Interviewer: The target is the growth inhibitor PemK from Candidatus Kaiserbacteria: MTDRRGDVVATLFPFADGVSAKKRPALICAGPWRVTSTIEVCWVVMITTTILKGWPGDLKVPDPTTAGLPVPSIIRTLKLACIDTRNITRTIGTLDKATLAAVQRNIQKRLRG

The starting nanobody, numbered sequentially, is: QVQLVESGGGLVQPGGSLRLSCAASGFTFRNYYMNWYRQVPGQGLEWVTSIFSSENTDYADSVKGRFTVSRDNPKSTVSLQMNSLKPEDTGVYYCMANDVDDYFLRHWGQGTQVTVSS

Backbone model:
């Protein structure tokens, strides 16, 4: 299957407040995986503007232009979500391999404790 | 009709100050991140600063300590106070509005010229 890890995508991203999903940039950090003949999922982490920085594990996007982002941005590795790939509206850019590896290491540390 | 109109540009000597203003209409202003960009001669657009609230701001390293962004939601305006101006600050300054709920919905102004020279 096609590896999409490192893709920066436009997607509906679920928020914990339960009010609505919002159209956000997100990084595909794992998957995609086909669950059934009609359902495919991936794991994404939210991307947001540096004006909202300050969470543990935030990583700066080193080249926002190549990532398809109009403003200085951070990858919020604590905002991990599983999404249906049908919620992805487009691929907007890519993240460099070194930064993707750093994102994955942050997530792996959280999973191990 | 969505409009963003920048004003306050002009010619100023190095070390001087200018205050830019961006007047917005045609959308719900408080629901937008507001941004300043500049076009430096011979280069692409450079992000300068972003604001959502007085507590949610960020600045390019090249302008930190010299520039201050602010917004007035009742008046639907965002302002950029530029102090200690340098020749490298010369460029066309653009206001950009970016929706909080639809990150990809953006509106651009037409720009205002800032020239810093002796």
């Amino acid at each position: 299957m096609t590896d999409r890890r490192g893709d920066v995508v436009a997607t509906l991203f679920p928020f914990a407040d339960g009010v609505s999903a919002k159209k956000r940039p997100a990084l595909i950090c794992a998957g995609p995986w086909r669950v059934t003949s009609t359902i495919e999922v991936c794991w994404v982490v939210m991307i947001t503007t540096t004006i909202l920085k300050g969470w543990p594990g935030d990583l700066k996007v080193p080249d926002p232009t190549t990532a398809g982002l109009p403003v200085p941005s951070i990858i919020r590795t604590l905002k991990l979500a599983c999404i249906d790939t049908r919620n992805i509206t487009r691929t907007i850019g890519t993240l460099d391999k070194a930064t993707l590896a750093a994102v994955q290491r942050n997530i792996q540390k959280r999973l191990r404790g | 009709q969505v409009q963003l109109v920048e004003s306050g540009g002009g010619l100023v000597q190095p070390g001087g100050s200018l205050r830019l203003s961006c007047a917005a209409s045609g959308f719900t202003f408080r629901n937008y991140y507001m941004n300043w960009y500049r076009q430096v001669p011979g280069q692409g657009l450079e992000w300068v600063t972003s604001i959502f609230s007085s507590e949610n701001t960020d600045y390019a390293d090249s302008v930190k300590g010299r520039f201050t962004v602010s917004r007035d939601n009742p008046k639907s305006t965002v302002s950029l106070q530029m102090n200690s101006l340098k020749p490298e600050d010369t460029g066309v300054y653009y206001c950009m509005a970016n929706d909080v709920d639809d990150y990809f919905l953006r509106h651009w102004g037409q720009g205002t010229q800032v020239t810093v020279s002796s």

Designer: Every structure and binding change here is a computational prediction rather than an observation.

Interviewer: The first design makes Asp58His in CDR2 and Phe104Met in CDR3. Is predicted binding stronger or weaker?

Designer: Much weaker. In the parent, Asp58 hydrogen-bonds to target Thr50, and Phe104 nestles against target Ala10, Lys23, Arg24, Pro25 and Ile92. The variant has no reliable pose, so I can't tell which change matters.

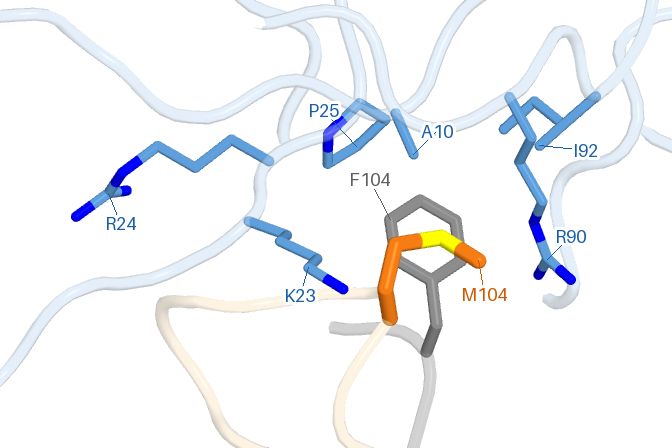
Phe104Met near target Ala10, Pro25 and Ile92, with the old side chain gray, the new one orange and target residues blue. In every panel, a dashed line is a polar contact in that particular model; a bond that most other predictions lack is treated as absent in the text.

Interviewer: Do Tyr33Ala in CDR1, with Tyr103Glu and Arg106Thr in CDR3, tighten or loosen the modelled complex?

Designer: They loosen it greatly, leaving its arrangement uncertain. Tyr33 lies against the target's Thr49, Ile51 and Leu52, Tyr103 against its Arg24, Pro25, Leu69 and Pro70, and Arg106 against its Pro70. Shrinking all three probably sacrifices packing.

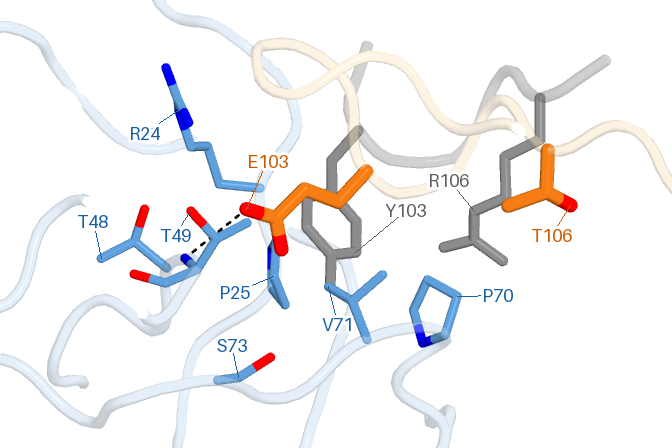
Tyr103Glu and Arg106Thr near target Arg24, Pro25 and Pro70.

Interviewer: With Met96Arg and Asp101Phe in CDR3, is the predicted binder poorer than the parent?

Designer: Yes, far poorer, with no dependable pose. Phenylalanine cannot keep Asp101's salt bridge to target Lys22. Arginine also puts a charge where Met96 grazes the nonpolar target Pro70 and Val71. Either could hurt.

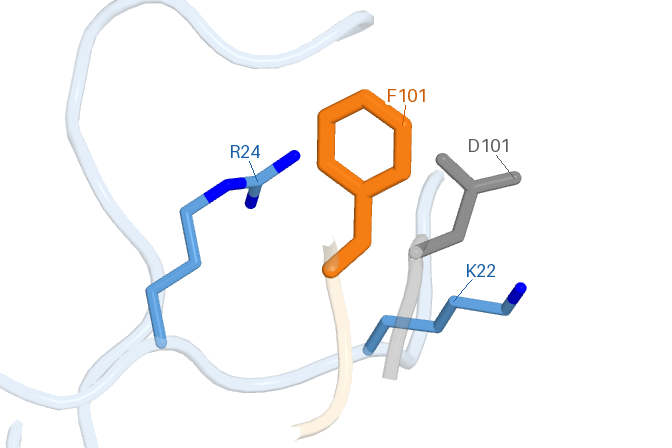
Asp101Phe near target Lys22 and Arg24.

Interviewer: Judge Asp58Glu with Asp102Gly in CDR3: does predicted binding drop?

Designer: Yes, sharply, and no clear pose emerges. Glutamate's extra length may spoil the hydrogen bond to target Thr50. Asp102 only brushes target Lys23, but glycine could make the loop floppier.

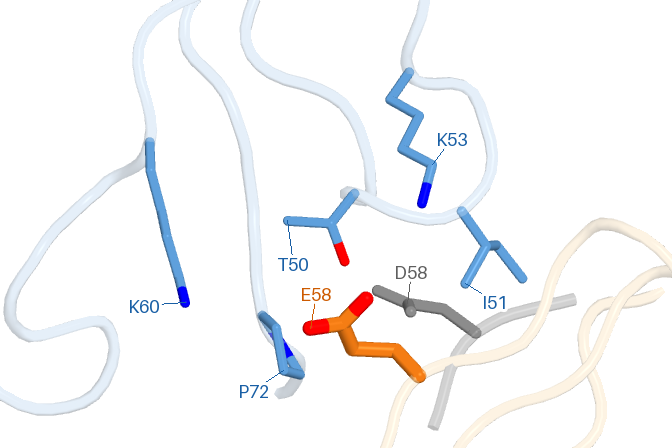
Asp58Glu near target Thr50 and Ile51.

Interviewer: Is modelled binding better after Asp58Glu, Tyr103Glu and Arg106Val, or not?

Designer: It's much worse, and the binder can't be placed reliably. The substitutions put at risk the bond to target Thr50 and the packing of both Tyr103 and Arg106 on target Pro70.

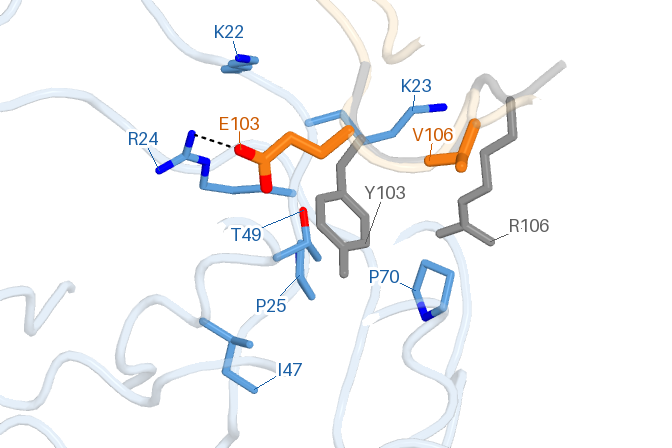
Tyr103Glu and Arg106Val near target Lys23, Pro25 and Pro70.

Interviewer: Is Asn56Thr in CDR2, with Asp58Arg and Tyr103Asn, a predicted improvement?

Designer: No, a long step backward, with an unresolved pose. Asn56 hardly meets target Ile51, so I suspect the charge reversal beside target Thr50 or the loss of Tyr103's ring.

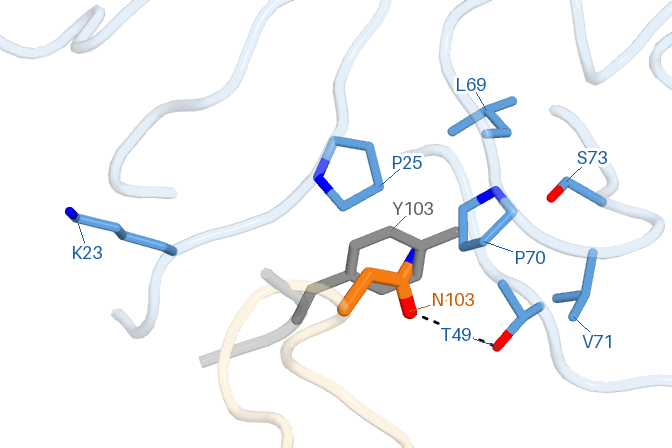
Tyr103Asn near target Lys23, Pro25 and Pro70.

Interviewer: Take Asn56Gly, with Asn98Leu and Val100Phe in CDR3. Stronger or weaker in the prediction?

Designer: Stronger, and this becomes the parent. Asn98 has no steady contact, whereas Leu98 rests on target Val71. Val100 only skims target Arg24, while Phe100 hydrogen-bonds to it through the backbone. Gly56 stays peripheral, and the binder's Phe52 gains packing on target Ile51. Leucine against valine is a plausible hydrophobic gain, though no substitution is isolated.

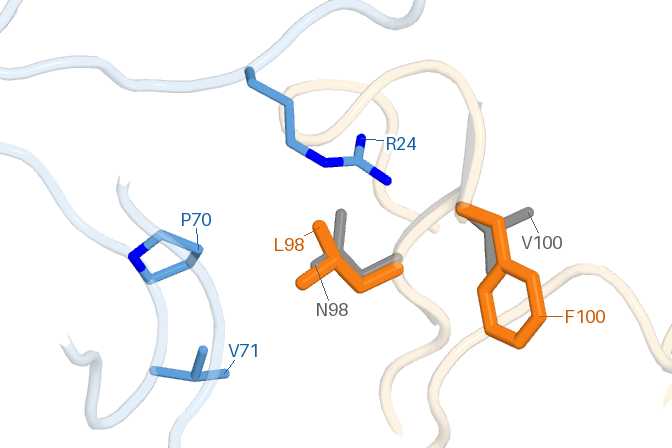
Val100Phe and Asn98Leu near target Arg24, Pro70 and Val71.

Interviewer: Do Asp58Tyr, Phe100Trp and Phe104Glu tighten or loosen the computed complex?

Designer: They loosen it considerably, and the pose shifts. Trp100 gains packing on the target's Pro25, Ile47, Thr48, Thr49 and Val71. But Tyr58 trades the bond to target Thr50 for contact with target Pro72, and Leu98 leaves target Val71. Glu104 hydrogen-bonds to target Thr89 while giving up target Pro25 and Ile92, suggesting that a charge suits this greasy patch badly.

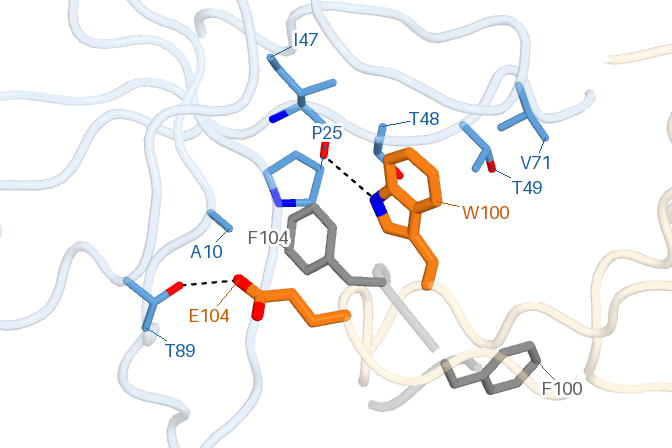
Phe104Glu and Phe100Trp near target Ala10, Pro25, Ile47 and Thr89.

Interviewer: Do Asn35Ser in CDR1, Phe52Ile in CDR2 and Leu98Ala make a poorer predicted binder?

Designer: Yes, a far poorer one, without a trustworthy pose. Leu98 covers target Val71, Asn35 grazes it, and Phe52 leans on target Ile51. Alanine probably cannot reach as leucine does, but the blame may be shared.

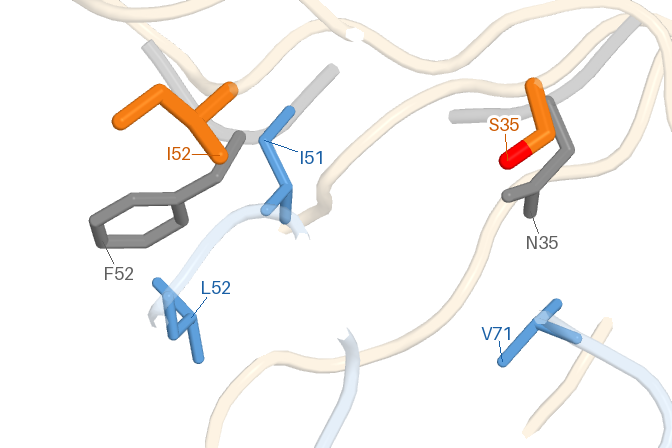
Phe52Ile and Asn35Ser near target Ile51, Leu52 and Val71.

Interviewer: Judge Tyr33Leu alone: does modelled binding drop?

Designer: No, it climbs, giving a new parent. Leucine keeps tyrosine's contact with target Thr49 and exchanges target Ile51 and Leu52 for target Val71. The binder's Phe100 gains target Thr49, though Leu98 slips off target Val71. I infer that a smaller hydrophobic side chain lets its neighbours settle better.

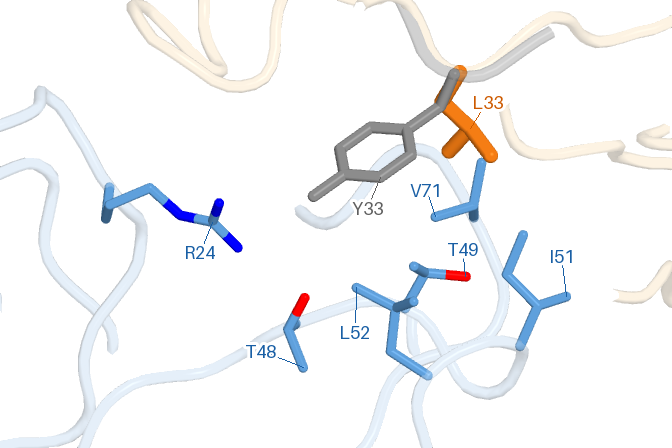
Tyr33Leu near target Thr49, Ile51, Leu52 and Val71.

Interviewer: Is predicted binding better after Asn35Ser, Leu98Pro and Phe104Trp?

Designer: No, much worse, and the pose is uncertain. Asn35 and Leu98 only lightly touch target Val71 and Pro70, respectively, but proline may distort CDR3. Tryptophan may also fit poorly in Phe104's place by target Ala10 and Ile92.

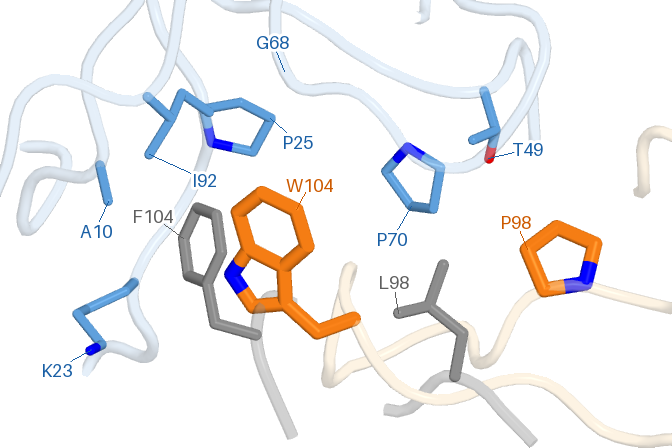
Phe104Trp and Leu98Pro near target Ala10, Pro25, Pro70 and Ile92.

Interviewer: Are Phe100Trp, Tyr103Thr and Phe104Trp together an improvement in the model?

Designer: No, a step backward. Trp100 keeps target Thr49 but loses target Arg24 and Leu52. Trp104 moves from target Ala10 and Ile92 toward target Leu69 and Pro70. Thr103 and Asp101 both lose backbone hydrogen bonds with target Lys23, so the loop appears less well anchored.

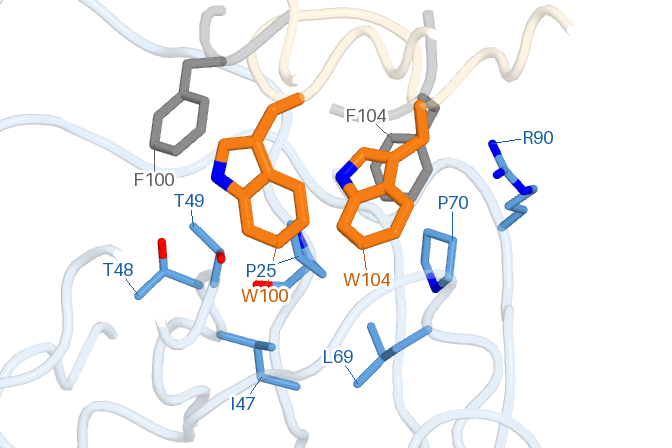
Phe104Trp and Phe100Trp near target Pro25, Thr49, Leu69 and Pro70.

Interviewer: Now Thr57Phe in CDR2, Tyr103Asp and Phe104Ile. Is predicted binding stronger or weaker?

Designer: Stronger, so all three carry forward. Asp103 keeps tyrosine's backbone pairing with target Lys23 and swaps the ring's packing for a salt bridge and backbone hydrogen bond to target Arg90. Ile104 keeps target Pro25 and Ile92 and picks up target Pro70, which the tyrosine had covered. Asp99 gains a salt bridge to target Lys22, while position 57 remains marginal. The CDR3 changes may complement each other, one matching charge and the other covering nonpolar surface.

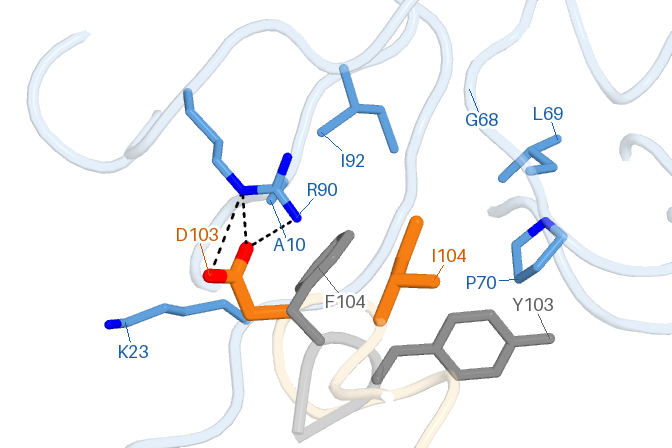
Phe104Ile and Tyr103Asp near target Lys23, Pro70, Arg90 and Ile92.

Interviewer: Do Asn35Gln, Gly56Phe and Leu98Pro tighten or loosen the modelled complex?

Designer: They loosen it severely, with no settled pose. Leu98 now sits on target Pro70 and Val71, packing that proline is unlikely to reproduce. The other two add bulk where the parent only skims target Val71 and Ile51, and might cause crowding.

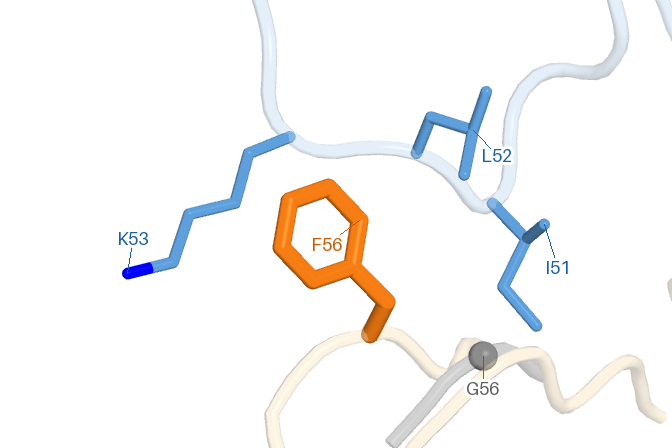
Gly56Phe near target Ile51, Leu52 and Lys53.

Interviewer: With Asp99Glu and Asp103Asn in CDR3, is the predicted binder poorer?

Designer: Yes, far poorer, and its pose shifts. Glu99 loses the salt bridge to target Lys22. Asn103 abandons target Lys23 and Arg90 for target Pro25 and Pro70, and Phe100 loses much of its packing. Length and charge may both matter, even in conservative substitutions.

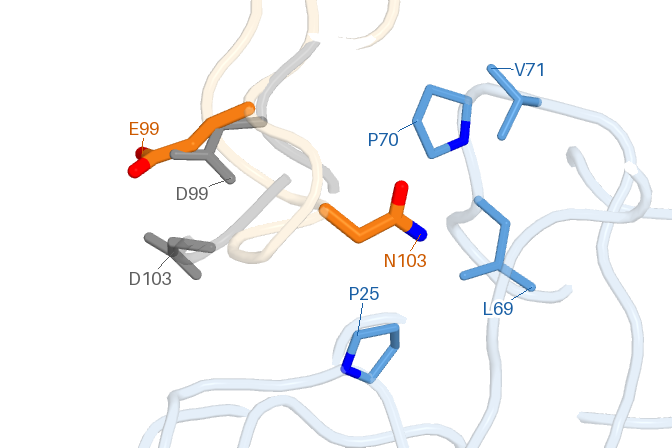
Asp103Asn and Asp99Glu near target Pro25 and Pro70, with the old binder laid onto the new pose.

Interviewer: Judge Leu98Asp, Asp99Tyr and Asp103Glu: does computed binding drop?

Designer: Yes, steeply, leaving no credible pose. Asp98 would put a charge against the target's Pro70 and Val71, Tyr99 cannot form a salt bridge with its Lys22, and Glu103 may be too long to pair with its Arg90 as aspartate does.

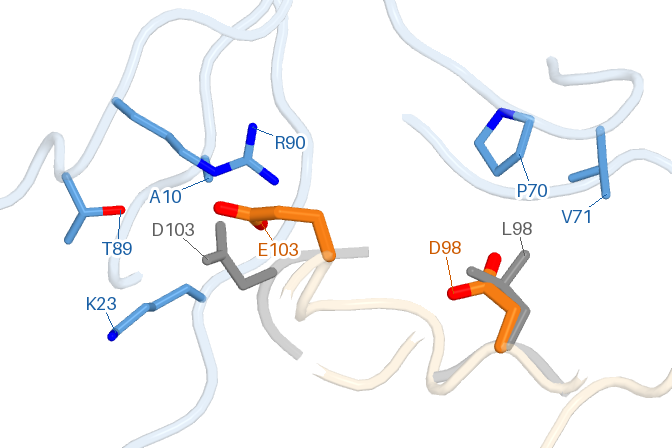
Asp103Glu and Leu98Asp near target Pro70, Val71 and Arg90, with the variant laid onto the parent's pose.

Interviewer: Is predicted binding better after Phe52Asn and Phe100Trp, or not?

Designer: Better, yes, and this is the new parent. Asn52 still contacts target Ile51. Trp100 retains most of phenylalanine's packing and adds a hydrogen bond to target Ile47's backbone, which phenylalanine's ring cannot donate. Asp102 gains backbone pairing with target Lys23, although Asp99 loses its salt bridge. The earlier losses with Trp100 may therefore reflect the accompanying substitutions or a different parent.

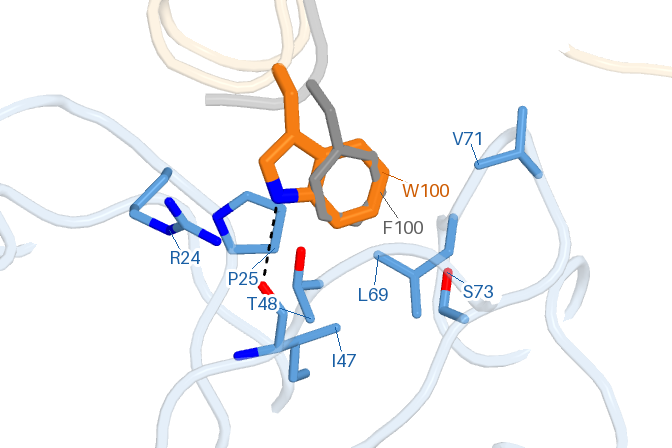
Phe100Trp near target Arg24, Pro25, Ile47 and Val71.

Interviewer: Is Ile51Val in the binder's CDR2 a predicted improvement?

Designer: No, it's on par, and the parent stays. Either side chain only grazes the target's own Ile51. Asp102's backbone bond to target Lys23 disappears at no evident cost.

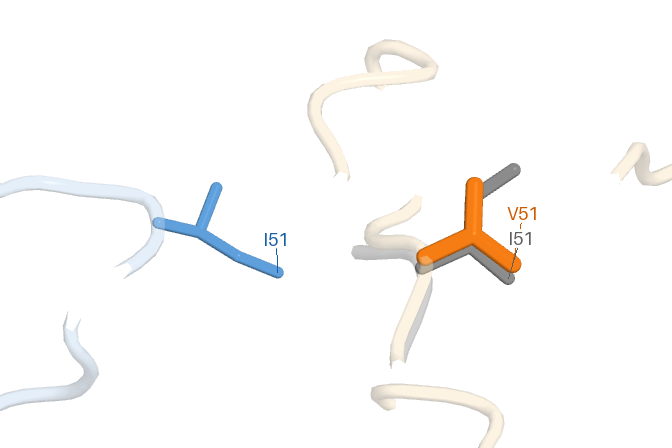
The binder's Ile51Val near target Ile51.

Interviewer: With Asp102Ser and Asp103Tyr, is modelled binding stronger or weaker?

Designer: Weaker. Both positions lose backbone pairing with target Lys23. Tyr103 gives up target Arg90 to lie on target Pro25, Leu69, Pro70 and Ile92, and Trp100 loses its hold on target Ile47. The restored ring apparently cannot make up for those losses.

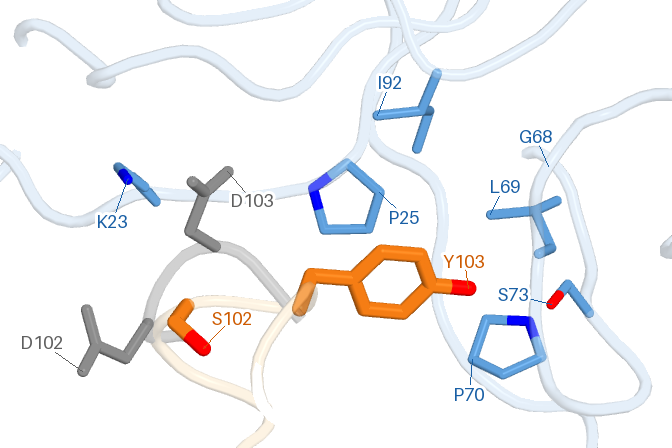
Asp103Tyr and Asp102Ser near target Lys23, Pro25, Pro70 and Ile92.

Interviewer: Which design is best overall?

Designer: The one combining Tyr33Leu, Phe52Asn, Asn56Gly, Thr57Phe, Asn98Leu, Val100Trp, Tyr103Asp and Phe104Ile. It is predicted to bind far better than the start, with a confidently modelled interface: QVQLVESGGGLVQPGGSLRLSCAASGFTFRNYLMNWYRQVPGQGLEWVTSINSSEGFDYADSVKGRFTVSRDNPKSTVSLQMNSLKPEDTGVYYCMALDWDDDILRHWGQGTQVTVSS

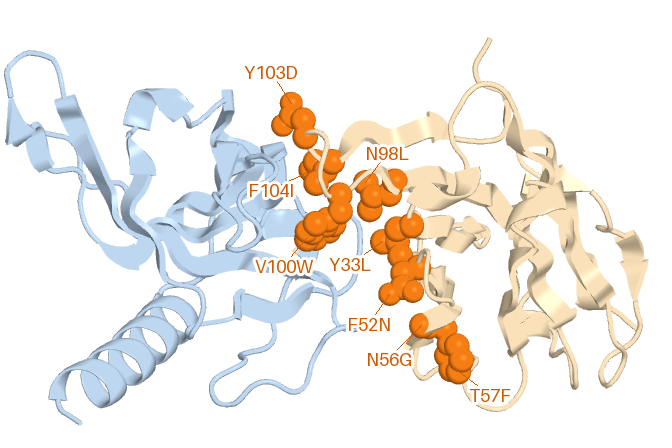
The final complex, with the target pale blue, the binder pale orange and side chains that differ from the start as orange spheres.

Interviewer: What does this target want from a binder?

Designer: The predictions favor a CDR3 that is both hydrophobic and acidic. Trp100 covers the target's Pro25, Ile47 to Thr49 and Val71, Leu98 covers its Pro70 and Val71, and Ile104 meets its Pro25. The binder's Asp101 to Asp103 pair with the backbone of target Lys23, with salt bridges from Asp101 to target Arg24 and from Asp103 to target Arg90.

Outside CDR3, they favor leucine over tyrosine at 33, against target Val71, and keeping Asp58 for target Thr50. The framework's Tyr37 hydrogen-bonds to the backbone of target Pro70, and Trp47 rests on target Val71 and Pro72, though neither is varied.

They disfavor designs that replace Asp58, put alanine, proline or aspartate at 98, put glutamate or tryptophan at 104, or give up Asp103 once it pairs with target Arg90. These warnings all come from combined substitutions, so each individual effect remains an inference.